Researcher: The target is the lasso peptide biosynthesis B2 protein from Microbulbifer elongatus.

Target sequence: MTWLRDGQPRGRPQFKIVDIYRFFVSVGYAVLSKRLLHFRKIVSLADKSRKSAPPAGSVSIESLAALVRIFDWLRPFAFKKTDECFLYCWALSRFLGKYGIYPSWVFAVQEQPFAAHCWLQHESYVLTDIPFNLRRMTPILVI

Starting nanobody, numbered sequentially along the chain: DVQLQASGGGSVQAGGSLRLSCVASQNIVNYPYLGWYRQVPGSQRERVALIFLEFTLEAGSVEGRFTISRDNAKNSIYLQMNNLKPEDSAVYYCRAARKNSYWGQGTQVTVSS

This is the structural model for those sequences.
């Protein structure tokens, strides 16, 4: 596994007004749905969306990395970066869906000490985490 | 904290069946991760089967022979073990987890040749 943003430029990414709009709509939906729906329903909605997506053409890794950089730059204005991996993955998946990109949502556990974590992944690229930090995780569900 | 009480173990001949039960003191719907593990003395516990949300997975060593299930109304998790083999002999532990992990006290399964 490779970290998608490894070696990416630091600082403010290039983005358009539509990227800002899509970010806040996606985060707004994610936050509201997390408050109103059980997490099992959210996982079901994410799975349905990915399975209903049209067959993707080639996804440029550079374009994907740019979108994730935009999301990560804007995220602190909407919610804190915490150990809240579920909200982060859900919101990012909604945002990428606005661009027709539907990464895998991986749920994993570590046995000792017990920990549960989730992340978004496209092929061998991890969008949301440094892969070294995931080395002790065993995937139990991929949607 | 949830308390888990495992039961249903015993002795059975190879080819036989057993059904393990694990009763929880709290609503198991609140635990996205439910599992059964087994341990032979001198070895680490190994995962045998799990339920994550609505999805189930069984270990390859028990593929097609063991089935994990739950009954939310009875606050219970089950392991149906069919076509038992002597190598399945172990202490079986149920587990429930979300942020923290909680274990049952175990139930002994012994399969004789």
């Amino acid at each position: 596994m490779t970290w998608l943003r490894d070696g990416q430029p630091r600082g403010r990414p290039q983005f358009k007004i539509v990227d800002i709009y899509r970010f806040f709509v996606s985060v707004g939906y994610a936050v509201l749905s997390k408050r109103l729906l059980h997490f099992r329903k959210i996982v079901s909605l994410a799975d349905k969306s990915r399975k209903s997506a049209p067959p993707a053409g080639s996804v440029s890794i550079e374009s994907l990395a740019a979108l994730v950089r935009i999301f990560d730059w804007l995220r602190p204005f909407a919610f804190k970066k915490t150990d809240e991996c579920f909200l982060y993955c859900w919101a990012l998946s909604r945002f990428l869906g606005k661009y027709g990109i539907y990464p895998s949502w991986v749920f994993a556990v570590q046995e000792q000490p017990f920990a549960a974590h989730c992340w978004l992944q496209h092929e061998s690229y991890v969008l949301t985490d440094i892969p070294f930090n995931l080395r002790r995780m065993t995937p139990i569900l991929v949607i | 904290d949830v308390q888990l009480q495992a039961s249903g173990g015993g002795s059975v001949q190879a080819g036989g069946s057993l059904r393990l039960s694990c009763v929880a003191s709290q609503n198991i719907v609140n635990y996205p991760y439910l599992g059964w593990y087994r341990q032979v003395p001198g070895s680490q516990r190994e995962r045998v089967a799990l339920i994550f949300l609505e999805f189930t997975l069984e270990a390859g060593s028990v593929e097609g022979r063991f089935t994990i299930s739950r009954d939310n109304a009875k606050n219970s998790i089950y392991l149906q073990m069919n076509n038992l083999k002597p190598e399945d002999s172990a202490v079986y532990y149920c587990r429930a987890a979300r942020k923290n992990s909680y274990w049952g006290q175990g139930t002994q399964v012994t399969v004789s040749s």

Modeller: Every structure and binding outcome here comes from computation, not measurement.

Researcher: Does P32Q, in the binder's CDR1, make it stick better to the target?

Modeller: No, predicted binding stays roughly where it was, so we keep the starting design. Proline rests against the target's F39, which glutamine only grazes. Binder V29 loses its backbone hydrogen bond to target R40, while binder R95 gains one to the backbone of target E111. These changes may offset each other.

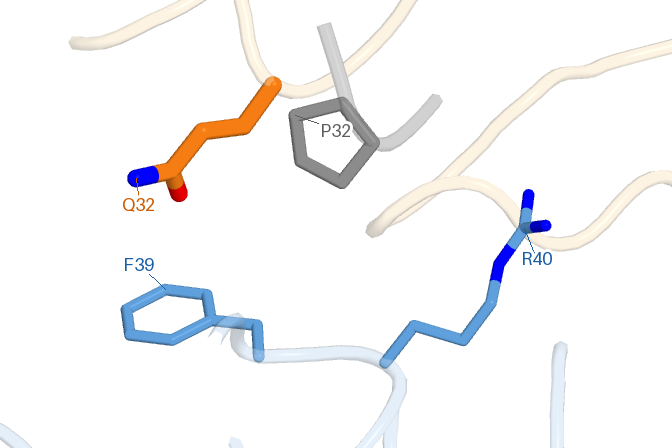
P32Q near target F39 and R40, with the old side chain gray, the new one orange and target residues blue. In every panel, a dashed line is a polar contact in that particular model; the text follows the consensus of the predictions, so the two can differ.

Researcher: Is the F52D variant, altered in CDR2, a stronger binder than the working design?

Modeller: No, it is predicted to be far weaker. Phenylalanine lies against the target's F107, I140 and L141, a hydrophobic patch on its strands. Aspartate yields no reliable pose, so I can only infer that a small, charged group suits this patch poorly.

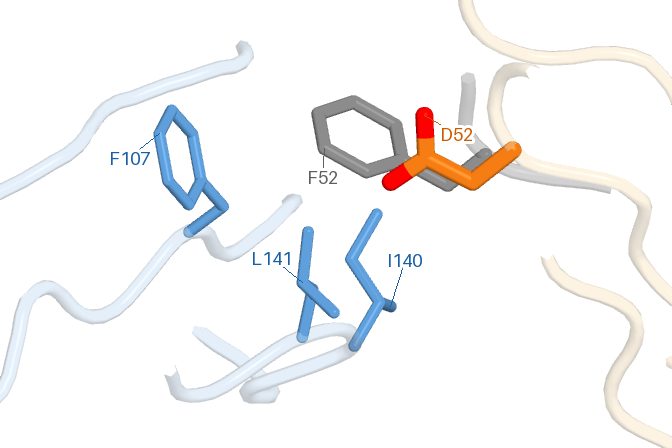
F52D laid onto the earlier design's pose, with target F107, I140 and L141.

Researcher: Would Y33E, in CDR1, outcompete the working design for the target?

Modeller: No, it is expected to lose. The tyrosine ring covers target V109 and I140. The variant cannot be placed with confidence, but a carboxylate would probably be a poor substitute against those nonpolar side chains.

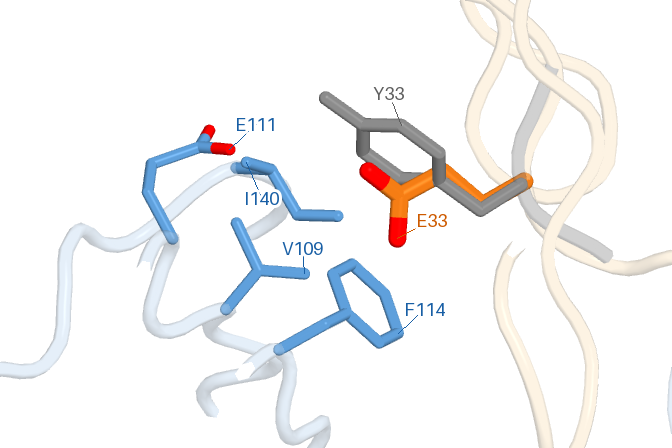
Y33E superimposed on the earlier design's pose, with target V109, E111, F114 and I140.

Researcher: Do V29W in CDR1 and L50I in CDR2 together improve binding?

Modeller: Yes, predicted binding improves, and this becomes the working design. Valine offered only a backbone hydrogen bond to target R40. Tryptophan keeps it and also lies against target H38 and R40. Isoleucine touches target I140 as leucine did. The broad ring is a plausible source of the gain, though neither replacement appears alone.

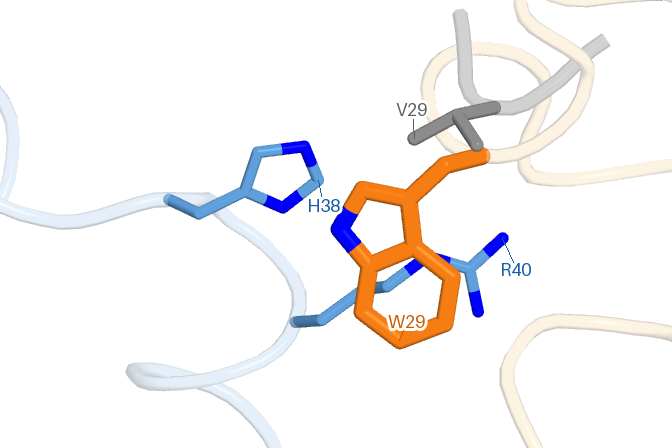
V29W beside target H38 and R40.

Researcher: Is a candidate with S101W, in CDR3, stronger than that?

Modeller: No, it is modelled as weaker. Serine already touches target F114, and tryptophan meets the same residue without finding another partner. The contacts do not explain the drop.

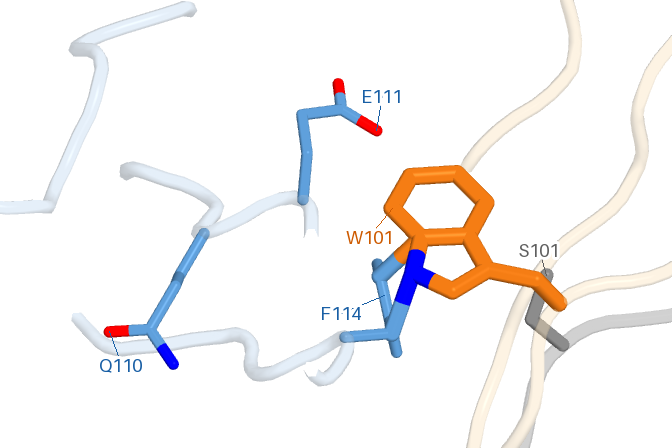
S101W with target Q110, E111 and F114.

Researcher: Would F55T, in CDR2, outcompete the working design?

Modeller: Yes, the prediction is that it would, so we carry it forward. Phenylalanine leaned on target L141, whereas threonine just brushes I140 and L141. Elsewhere, binder Q44 gains a hydrogen bond to target Q112, and binder L53 settles against target R40. Removing the ring may let the binder seat itself better.

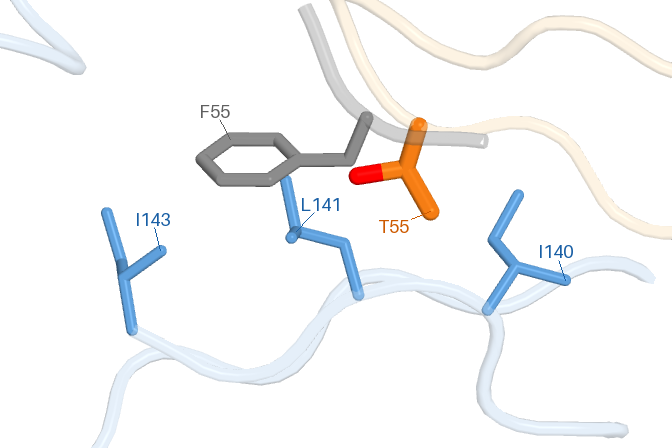
F55T near target I140, L141 and I143.

Researcher: Does combining L53I, E54D and E58Y, all in CDR2, help the binder stick?

Modeller: Yes, computed binding improves, and all three join the working design. Leucine 53 touched target F39, R40, V43 and L141. Isoleucine retains the V43 contact and the backbone hydrogen bond to R40. The shorter aspartate preserves glutamate's salt bridge to R40, and neither residue at binder position 58 engages the target steadily. These contacts leave the gain unexplained, and no single replacement can take the credit.

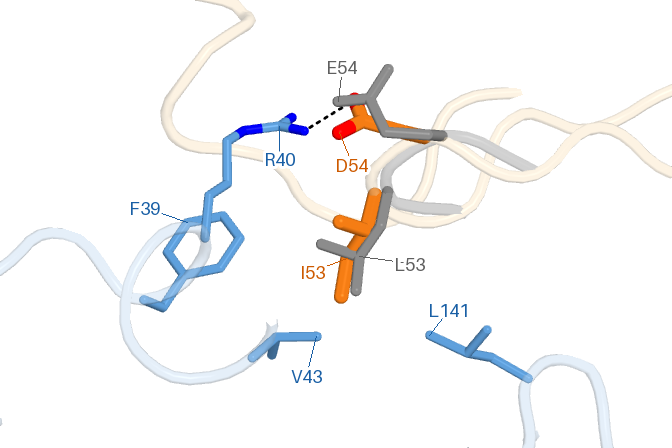
L53I and E54D with target F39, R40, V43 and L141.

Researcher: Is the P32I variant a stronger binder?

Modeller: No, it is predicted to be far weaker. Proline sat against target F39, and with isoleucine no dependable pose emerges. Glutamine was tolerated here in the starting design, so proline is not simply indispensable. Isoleucine branches close to the backbone, which might not suit this loop.

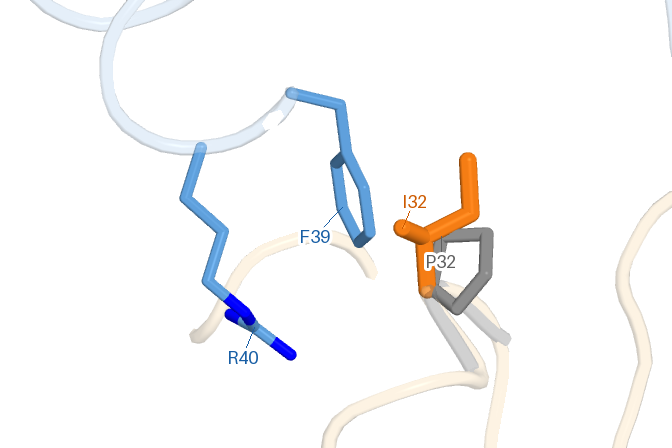
P32I laid onto the earlier design's pose, with target F39 and R40.

Researcher: Would S101W, made in the current working design, outcompete it?

Modeller: No, it is expected to lose by a wide margin. Where serine touched only target F114, tryptophan also reaches A115 and A116. But the binder's framework residue Y37 loses its hydrogen bond and packing with target E111, and binder R95 loses its salt bridge to that glutamate. The bulky ring appears to gain surface at the expense of these polar contacts.

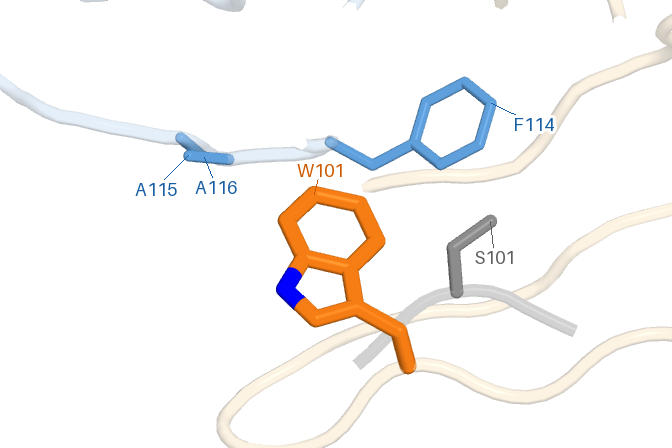
S101W beside target F114, A115 and A116.

Researcher: Does W29Y make the binder stick better?

Modeller: No, predicted binding is about the same, and tryptophan stays. Tyrosine reproduces both the packing on target H38 and R40 and the backbone hydrogen bond to R40. Either flat aromatic side chain seems to serve.

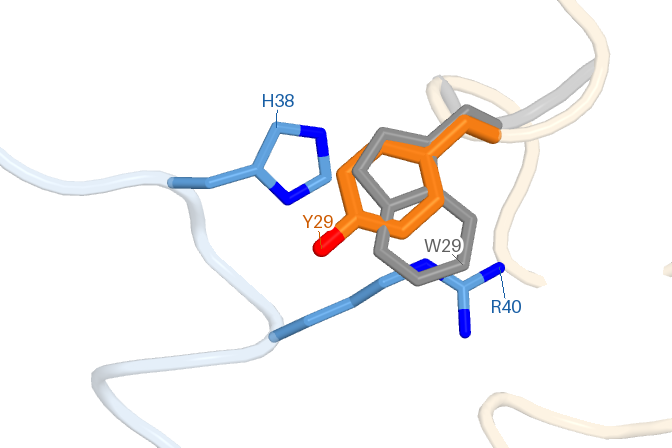
W29Y with target H38 and R40.

Researcher: Is the F52L candidate stronger than the working design?

Modeller: No, it is far weaker in the prediction. Leucine keeps phenylalanine's contacts with target F107 and I140 but misses L141. Binder Y33 comes off target I140, and binder I53 moves from target V43 to F39 and F107. Even a new backbone hydrogen bond from binder W29 to target H38 does not compensate. Taken with the aspartate result, this suggests the patch needs the ring's size and shape as well as its hydrophobicity.

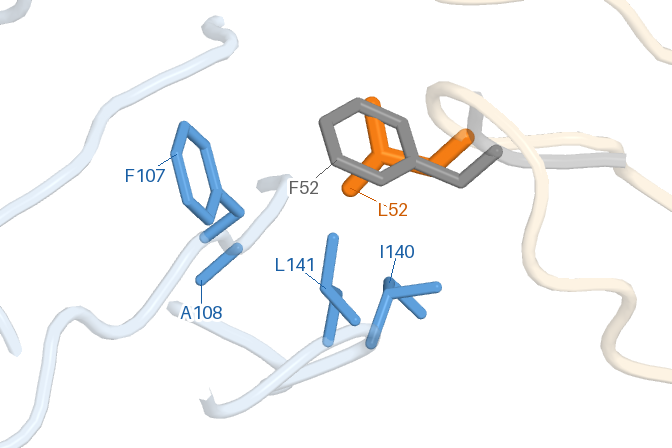
F52L with target F107, A108, I140 and L141.

Researcher: Would L57M, in CDR2, outcompete the working design?

Modeller: No, it would be expected to lose. Leucine and methionine both rest on target I140, so the contacts give no clear reason. Methionine's greater flexibility may carry a cost without adding an interaction.

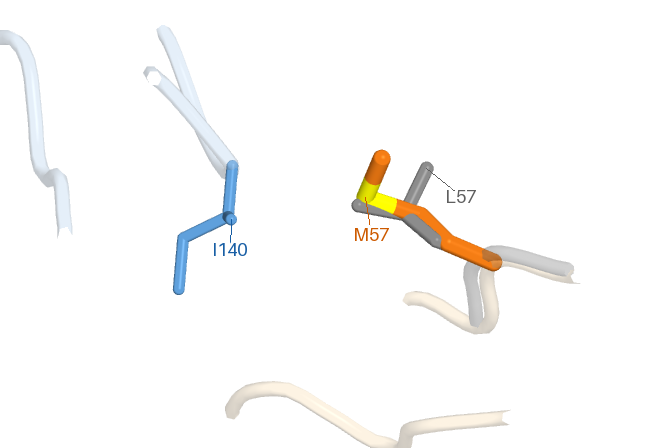
L57M beside target I140.

Researcher: Do Y33L and S101W together improve binding?

Modeller: No, predicted binding gets much worse. Tyrosine 33 spans target V109, F114 and I140 in the working design, while leucine reaches only F114. Tryptophan 101 adds target A115 to serine's F114 contact. Despite some new contacts elsewhere, binder Y37 lets go of target E111, and binder I53 loses its backbone hydrogen bond to target R40. S101W was already strongly unfavorable alone, so leucine's share is uncertain.

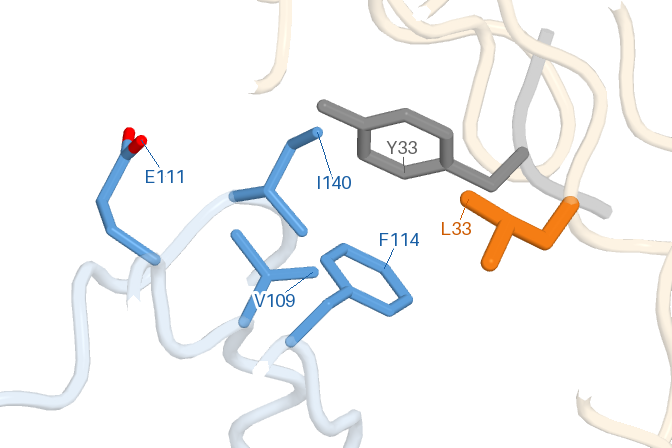
Y33L with target V109, E111, F114 and I140.

Researcher: Is the variant with I53Q in CDR2 and A97I in CDR3 a stronger binder?

Modeller: No, it is computed to be far weaker, with no trustworthy pose. Isoleucine 53 touched target V43 and made a backbone hydrogen bond to R40, and alanine 97 sat against target F114. Glutamine may be too polar for the first site, or isoleucine too bulky for the second, but this pair cannot tell us which.

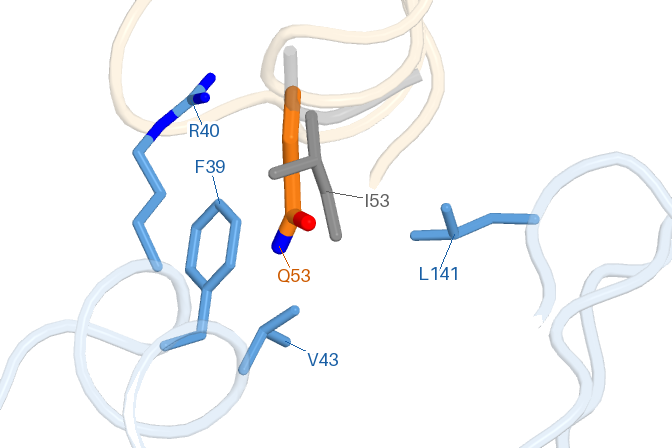
I53Q laid onto the earlier design's pose, with target F39, R40, V43 and L141.

Researcher: Would Y33W with L57Y outcompete the working design?

Modeller: No, it is predicted to lose heavily. Tryptophan 33 keeps target V109 and I140 but exchanges F114 for A116. Tyrosine 57 adds target T138 to leucine's I140 contact. Binder Y37 shifts from target E111 to F114, and binder W29 loses its backbone hydrogen bond to target R40. The larger side chains may together push the binder out of position, even as they touch new surface.

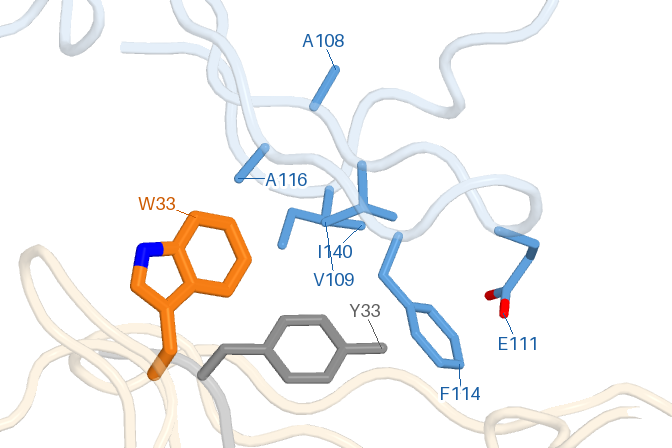
Y33W with target A108, V109, E111, F114, A116 and I140.

Researcher: Does Y33E help the current working design stick?

Modeller: No, modelled binding is much worse, and again the pose is unresolved. The replacement removes the ring lying across target V109, F114 and I140. It would probably also put a negative charge near target E111.

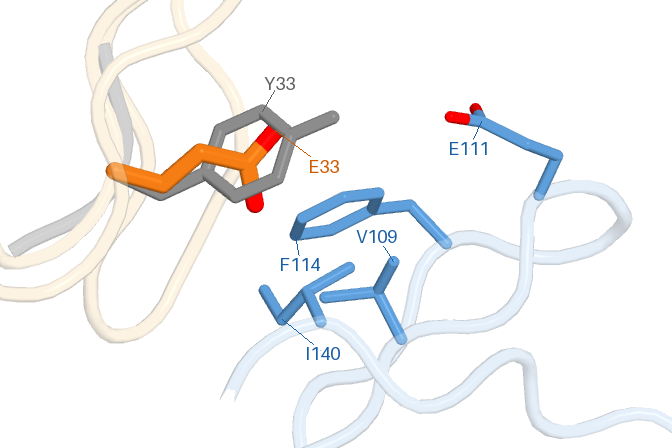
Y33E superimposed on the earlier design's pose, with target V109, E111, F114 and I140.

Researcher: Is a candidate with D54T and L57R stronger than the working design?

Modeller: Yes, it is predicted to be stronger, and we keep both. Threonine 54 gives up aspartate's salt bridge to target R40 and instead nestles against R40 and V43. Arginine 57 swaps leucine's packing on target I140 for a hydrogen bond to its backbone. In the binder's CDR1, W29 gains hydrogen bonds to target H38 as N30 loses one, and Y31 gains a backbone bond to target R40. Binder Y33 and I50 both leave target I140. The new hydrogen bonds may outweigh the losses, though the two replacements cannot be separated.

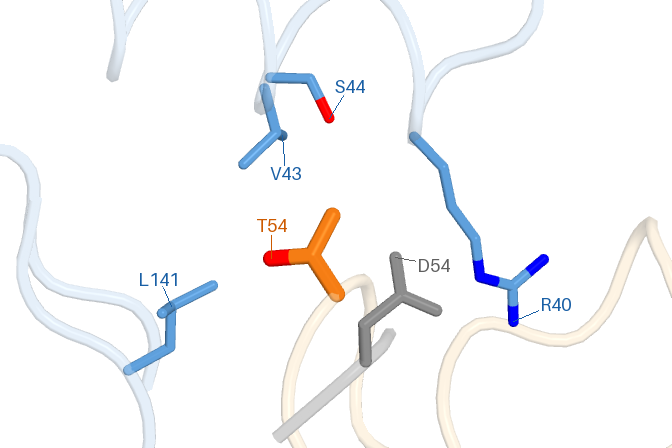
D54T with target R40, V43, S44 and L141.

Researcher: Which design comes out best overall?

Modeller: That one, carrying V29W, L50I, L53I, E54T, F55T, L57R and E58Y relative to the start. Its predicted binding is far better than the original's, and its interface is modelled with confidence.

Final sequence: DVQLQASGGGSVQAGGSLRLSCVASQNIWNYPYLGWYRQVPGSQRERVAIIFITTTRYAGSVEGRFTISRDNAKNSIYLQMNNLKPEDSAVYYCRAARKNSYWGQGTQVTVSS

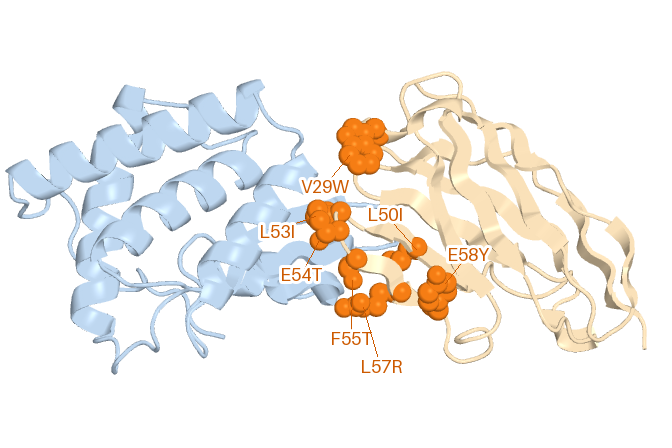
The final complex, with the target pale blue, the binder pale orange and side chains that differ from the start as orange spheres.

Researcher: What does this target want from a binder?

Modeller: The predictions favor aromatic cover for its hydrophobic surface, with binder F52 on target F107, A108, V109 and I140, and binder Y33 on target V109 and F114. Around the target's H38 to V43 stretch, they favor tryptophan or tyrosine at binder position 29, proline at 32, a branched hydrophobic residue at 53 and backbone hydrogen bonds to R40. A salt bridge to R40 appears dispensable.

Target E111 is best served by hydrogen bonds from binder Y33 and Y37 and salt bridges from binder R47 and R95. Small residues at binder positions 97 and 101 sit well against target F114. Threonine is preferred to phenylalanine at 55, and threonine 54 with arginine 57 does well as a pair.

The predictions argue against acidic residues at binder positions 33 and 52, leucine at 52, isoleucine at 32, methionine at 57 and tryptophan at 101. Above all, they discourage added bulk that costs the binder its hold on target E111 or R40.